# Reading a minibinder interface on an Alteromonas histidine kinase

The target is a PAS sensor signal transduction histidine kinase from Alteromonas, possibly just one domain of it. The site combines a strand near its N-terminus, a helical face and neighbouring loops.

Target sequence: MYCLTFIVTLPVLSKVPKLASKPEKAHDVVDATAEKLNVLIADDNQDAAITMGWILEAKGCQVQVVEDGPSALKAVASFTPDLVLLDIGMPGMNGYELCTALRQNRALADTVFVAQTGWGQPSHIQRSKEAGFDHHLVKPLDLSDLEPIVAEAWRAKRKQ

The 63-residue minibinder pairs its first strand with the target's strand and lays its helix against the helical face.

Starting sequence: NIIDNPNTVTLIFIYNLKTYIFTVIIKRGKKILMEKSKKEKLSLKRRFSFIYYFTLYYKKEVQ

Structure prediction before any mutation:
Amino acid sequence: MYCLTFIVTLPVLSKVPKLASKPEKAHDVVDATAEKLNVLIADDNQDAAITMGWILEAKGCQVQVVEDGPSALKAVASFTPDLVLLDIGMPGMNGYELCTALRQNRALADTVFVAQTGWGQPSHIQRSKEAGFDHHLVKPLDLSDLEPIVAEAWRAKRKQ
Amino acid sequence: NIIDNPNTVTLIFIYNLKTYIFTVIIKRGKKILMEKSKKEKLSLKRRFSFIYYFTLYYKKEVQ
Repeated sequence: MYCLTFIVTLPVLSKVPKLASKPEKAHDVVDATAEKLNVLIADDNQDAAITMGWILEAKGCQVQVVEDGPSALKAVASFTPDLVLLDIGMPGMNGYELCTALRQNRALADTVFVAQTGWGQPSHIQRSKEAGFDHHLVKPLDLSDLEPIVAEAWRAKRKQ
Repeated sequence: NIIDNPNTVTLIFIYNLKTYIFTVIIKRGKKILMEKSKKEKLSLKRRFSFIYYFTLYYKKEVQ
């Protein structure tokens, strides 16, 4: 036996899931001419970040995952994100410092920046706005909260 | 059959130890909502972490 199978069954309790959370087996095959939404994920919890990246890639995004501030700064030299998901609580250069630094890059002027926090406290929201974040999401991220933000990033990309 | 119940969503994770193909299938009843595969050599820890976080991210969608 060379296959391992794991099955999770969830009861459906909601009657409102209708958008984008139910992609059919669509264009997950590479189409070099298709425009993709570029997403950068900066999070020192690599297991969570890589899983989110896989989900976004399955939805047609092009994703880079980095684990710290210096890696994020290096990545944007050759990868212009349309959407950035930043973990505020990264050790070393925290997410506020990283967002401030990335916002100095004029190529990212239209980029949507999302703070990922373990805390939803109002005092952090003001600091996030000053650093240049557009949105704040509390971990663990919910795909239904993320999808309107992905749509916003598409609109910003297409406006260019 | 619980897997084919239209009031449930089933997440199926398949890892082929010979080819390193990892497949995720999402079903509601008999309808496949998503099927995606990626070839990647994954340690045991990474496989379980993926299953855990994928389920966590998707759980709010259906509950």

All structures and binding outcomes here are computational estimates, and none has been measured. Each design makes one replacement in the current lead, the best binder so far.

## The paired strand and the helical face

Problem: Binder F13, in the first strand, touches target F6 and shares a backbone hydrogen bond with it. What does F13I do?

Solution: Predicted affinity is about the same, so F13 stays. Isoleucine loses the packing but keeps the hydrogen bond, suggesting that the ring is dispensable.

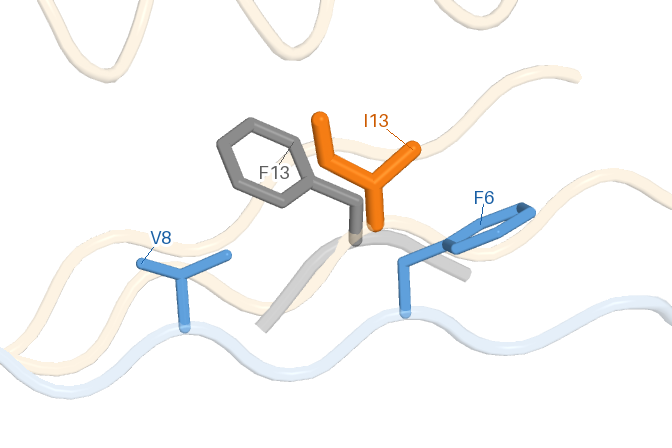
F13I beside target F6 and V8, with the old side chain gray, the new one orange and target residues blue. Each close-up shows one of several predicted models, with close polar atoms joined by dashes; the description keeps to bonds found in a majority of the models.

Problem: On the binder's helix, Y53 hydrogen-bonds to target N45 and rests against target D47, A48 and T51. How does Y53N fare?

Solution: It is far inferior by the score, and no reliable complex emerges. Asparagine is probably too short to supply tyrosine's reach and packing surface.

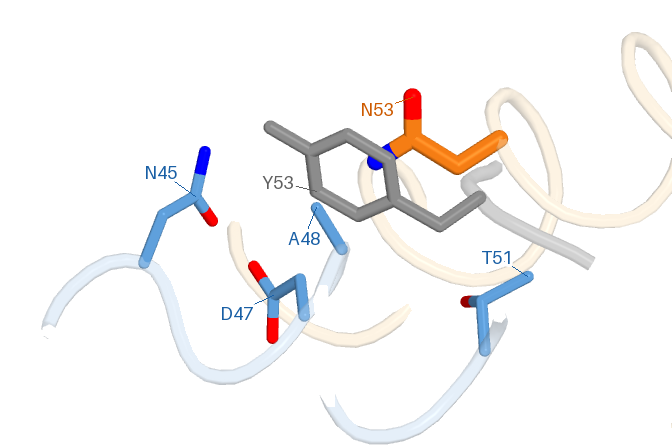
Y53N with target N45, D47, A48 and T51.

Problem: Binder T10, in the first strand, only grazes target I7, V8 and T9. What follows from T10W?

Solution: Predicted affinity is much lower. The binder's placement becomes uncertain, perhaps because the bulky indole crowds the paired strands.

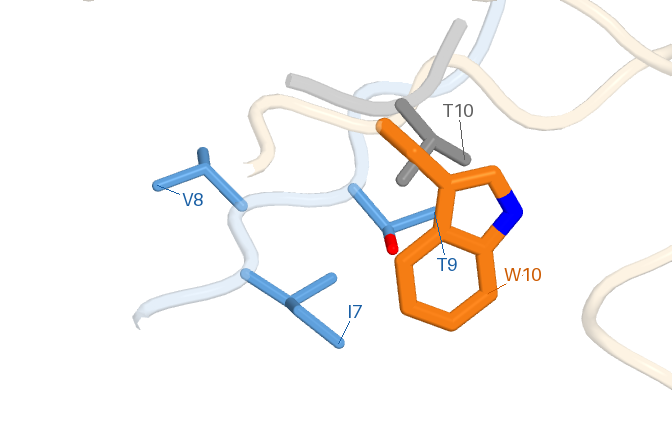
T10W overlaid on the earlier pose, with target I7, V8 and T9.

Problem: R46, on the binder's helix, forms a salt bridge with target D47. What happens with R46W?

Solution: This replacement is expected to hurt badly, leaving no dependable binding geometry. A likely cause is the lost positive charge opposite the aspartate.

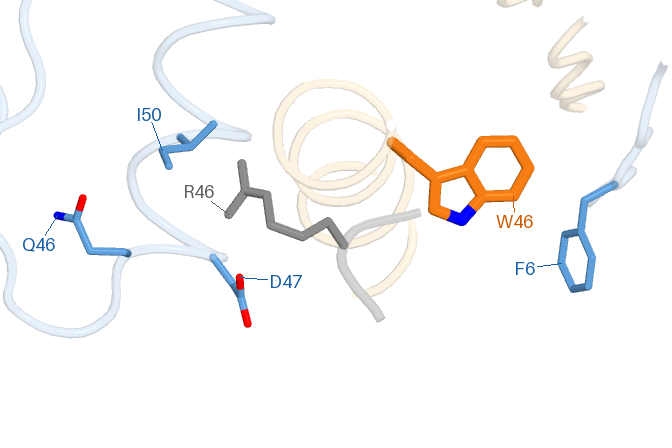
R46W overlaid on the earlier pose, with target F6, Q46, D47 and I50.

Problem: Further along the binder's helix, L56 meets P140 in a target loop. How does L56Y compare?

Solution: Predicted affinity is much higher, and this design becomes the current lead. Tyrosine still meets target P140, and aromatic rings often sit well against proline. Contacts also shift elsewhere, with binder K36 taking over binder K38's salt bridge to target E57, so the benefit may not be wholly local.

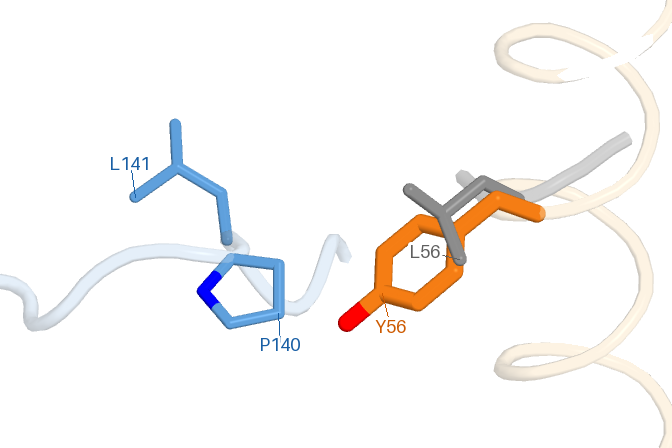
L56Y with target P140 and L141.

Problem: Binder Y53 still hydrogen-bonds to target N45 and covers target D47, A48 and T51. What does Y53S do?

Solution: The design is far inferior by the score and cannot be placed reliably. Serine, like asparagine, is small and polar, suggesting that hydrogen-bonding ability is insufficient here without the ring.

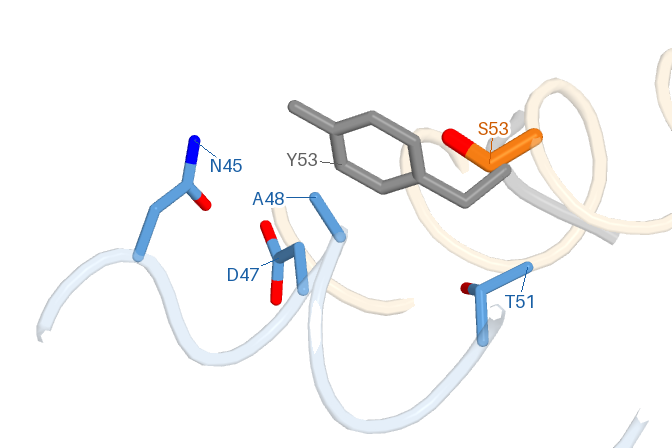
Y53S with target N45, D47, A48 and T51.

## Along the first strand and around target D47

Problem: Binder L11 pairs its backbone with target V8 and touches target L10. What is the effect of L11P?

Solution: Predicted affinity is far lower, with no convincing bound arrangement. Proline lacks an amide hydrogen and restricts the backbone, so it probably disrupts strand pairing.

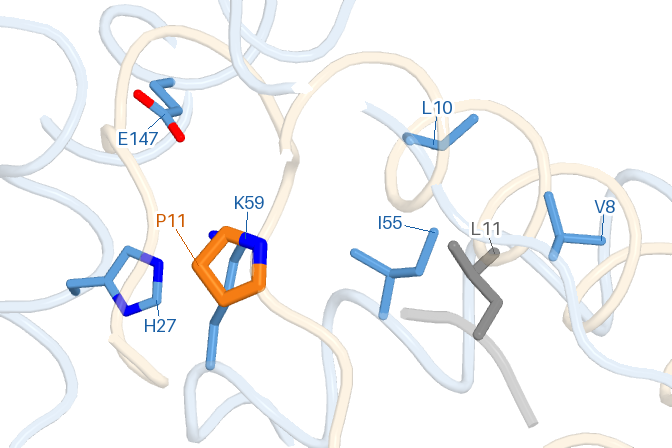
L11P overlaid on the earlier pose, with target V8, L10, H27, I55, K59 and E147.

Problem: Binder N16 ends the first strand against target C3. Does N16D matter?

Solution: The design is about level by the score, and N16 stays. The similarly shaped aspartate keeps that contact, and its charge appears tolerated.

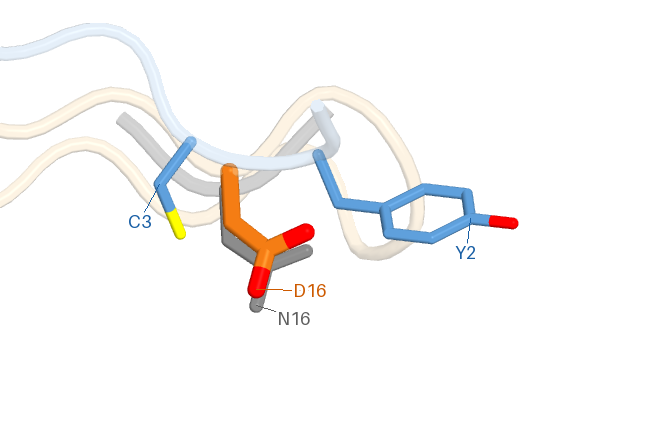
N16D with target Y2 and C3.

Problem: On the same strand, binder I14 also touches target C3. What about I14L?

Solution: Predicted affinity hardly moves, so the current lead stands. Leucine contacts target T5 instead, and binder N16 loses touch with target C3. Either aliphatic shape seems adequate.

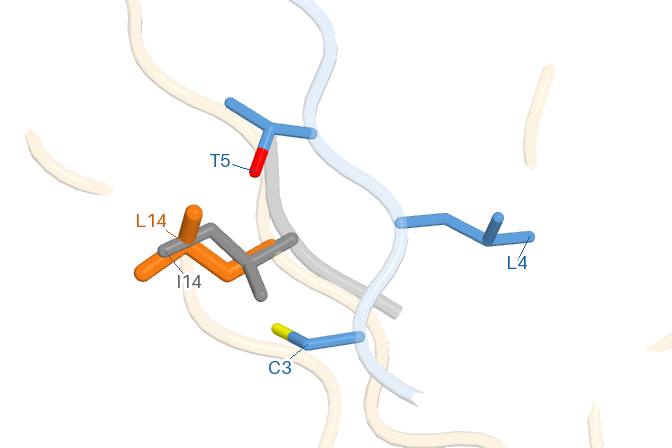
I14L with target C3, L4 and T5.

Problem: S49, on the binder's helix, sits against target D47 and hydrogen-bonds to it. How does S49T fare?

Solution: It is expected to hurt. Threonine keeps the contact but loses the hydrogen bond, perhaps because its extra methyl turns the hydroxyl away. A salt bridge from binder K60 to target D142 also disappears.

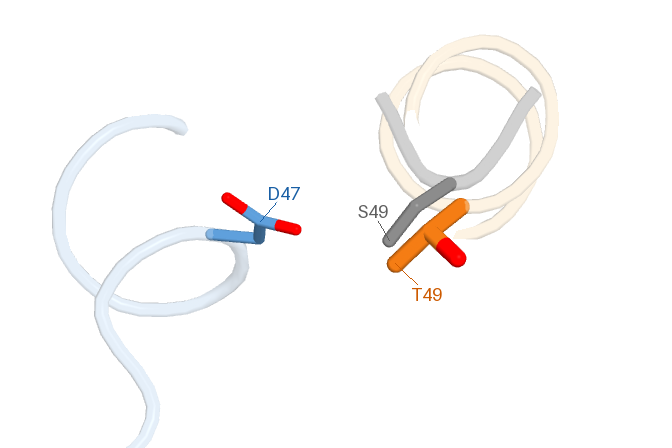
S49T with target D47.

Problem: Back on the strand, binder L11 hydrogen-bonds to target V8 and leans on target L10. What does L11W bring?

Solution: Predicted affinity is much lower. Yet tryptophan keeps both interactions and adds packing against target V8, while binder T10 gains a hydrogen bond to target T9. These contacts do not explain the drop.

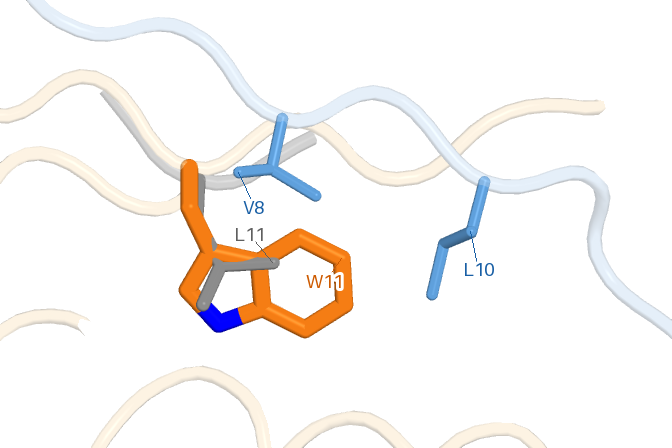
L11W with target V8 and L10.

## Down the binder's helix

Problem: Binder R47 makes only glancing contact with target L4. What happens with R47I?

Solution: The design is superior by the score and becomes the current lead, retaining L56Y. Isoleucine packs against target F6, although binder V62 loses contact with target L10. A nonpolar side chain probably suits this hydrophobic stretch better than a charged one.

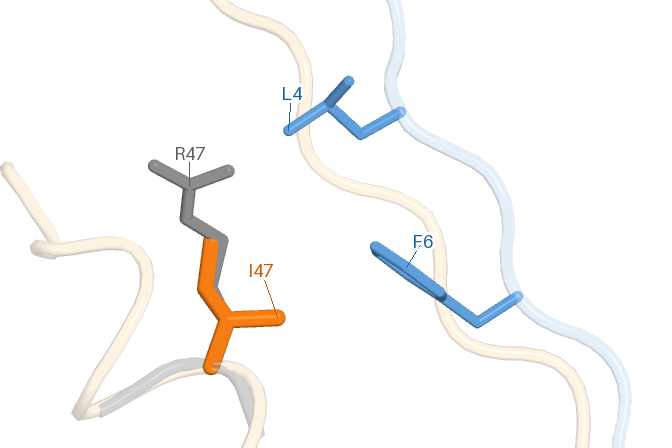
R47I with target L4 and F6.

Problem: Binder F50 lies against target D47 and I50. How does F50M compare?

Solution: Predicted affinity is lower. Methionine contacts target W54 instead, and despite added packing elsewhere, binder Y56 loses its hydrogen bond to the backbone of target P140. The rigid ring may seat the helix better.

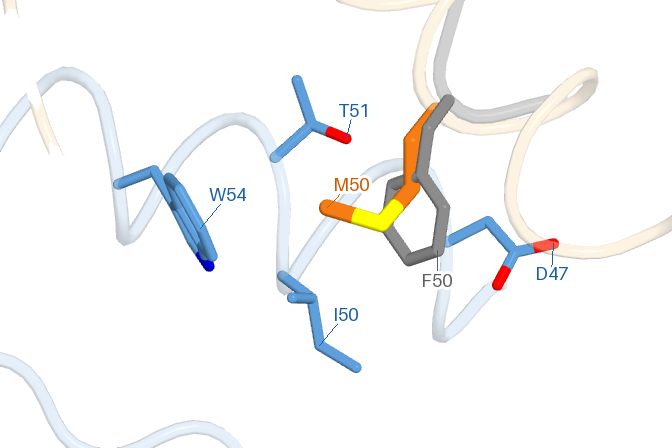
F50M with target D47, I50, T51 and W54.

Problem: Binder F54 nestles among target T51, W54 and I55. What does F54N do?

Solution: It is expected to hurt severely, and the complex becomes uncertain. A small polar amide is probably a poor match for this largely nonpolar patch.

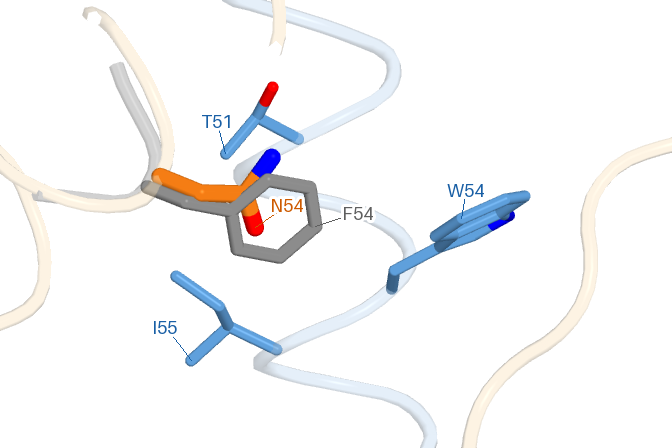
F54N overlaid on the earlier pose, with target T51, W54 and I55.

Problem: F54Q puts a longer amide where the binder's ring meets target T51, W54 and I55. What is the result?

Solution: Predicted affinity is again far lower, with no trustworthy placement. Extra length does not compensate, which suggests that the patch needs hydrophobic bulk.

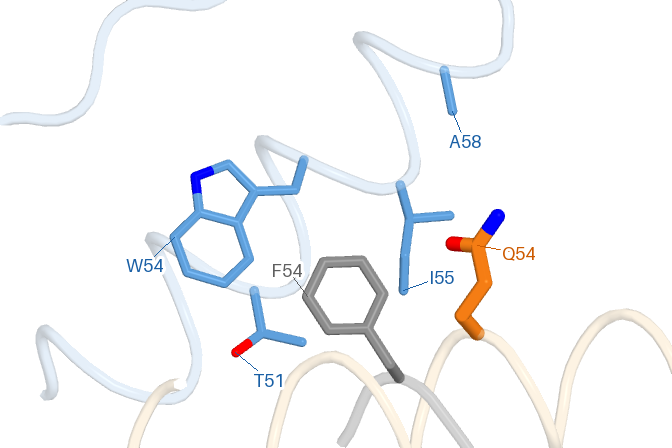
F54Q with target T51, W54, I55 and A58.

Problem: Binder Y58 contacts target I55. What follows from Y58I?

Solution: This replacement is expected to help, and it joins the current lead. Isoleucine keeps target I55 and also reaches target L10 and L19, so its compact, branched shape may fit this aliphatic cluster better. Binder K60 also gains contact with target D142.

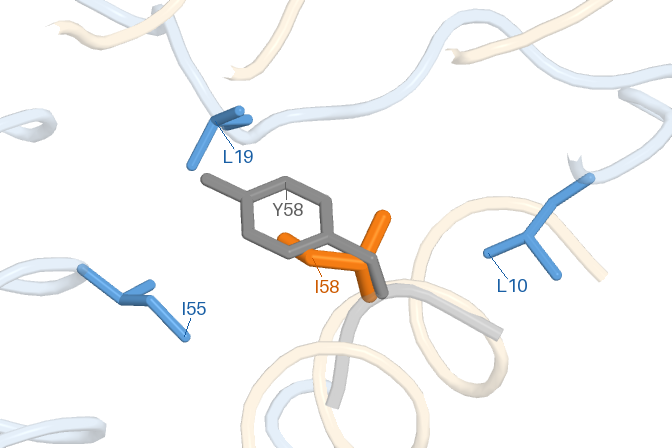
Y58I with target L10, L19 and I55.

Problem: Binder K60 now touches D142 in a target loop. How does K60R fare?

Solution: Predicted affinity is essentially unchanged, so K60 stays. Arginine keeps the contact and adds a salt bridge, whose value may be offset by the cost of shedding water.

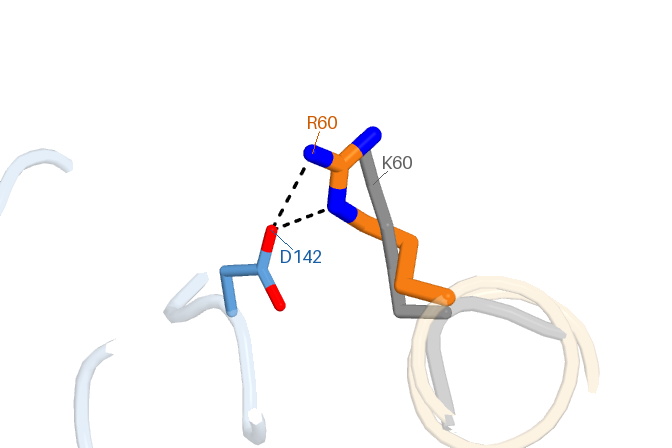
K60R with target D142.

## The whole interface

The best design overall carries R47I, L56Y and Y58I. Its interface is confidently modelled, and its predicted affinity is much higher than the starting design's.

Final sequence: NIIDNPNTVTLIFIYNLKTYIFTVIIKRGKKILMEKSKKEKLSLKRIFSFIYYFTYYIKKEVQ

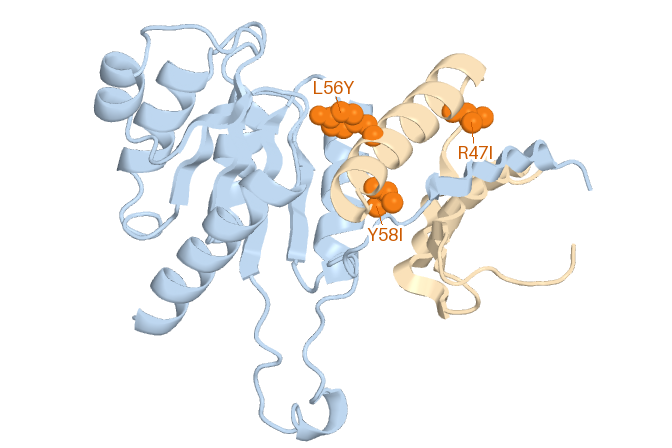
The final complex, with the target pale blue, the binder pale orange and side chains that differ from the start as orange spheres.

The predictions favor a binder strand that pairs backbone to backbone along target Y2 to V12. Leucine suits binder position 11, while positions 13, 14 and 16 tolerate the modest changes tried.

On the binder's helix, they favor aromatic side chains at 50, 53 and 54 against the target's helical face, and tyrosine at 56 beside target P140. Isoleucine suits binder position 47, near target F6, and position 58, among target L10, L19 and I55. Target D47 is best served by binder R46's positive charge and binder S49's hydroxyl.

The binder choices they disfavor are tryptophan at 10, 11 or 46, proline at 11, threonine at 49, methionine at 50, and smaller polar side chains in place of the rings at 53 and 54.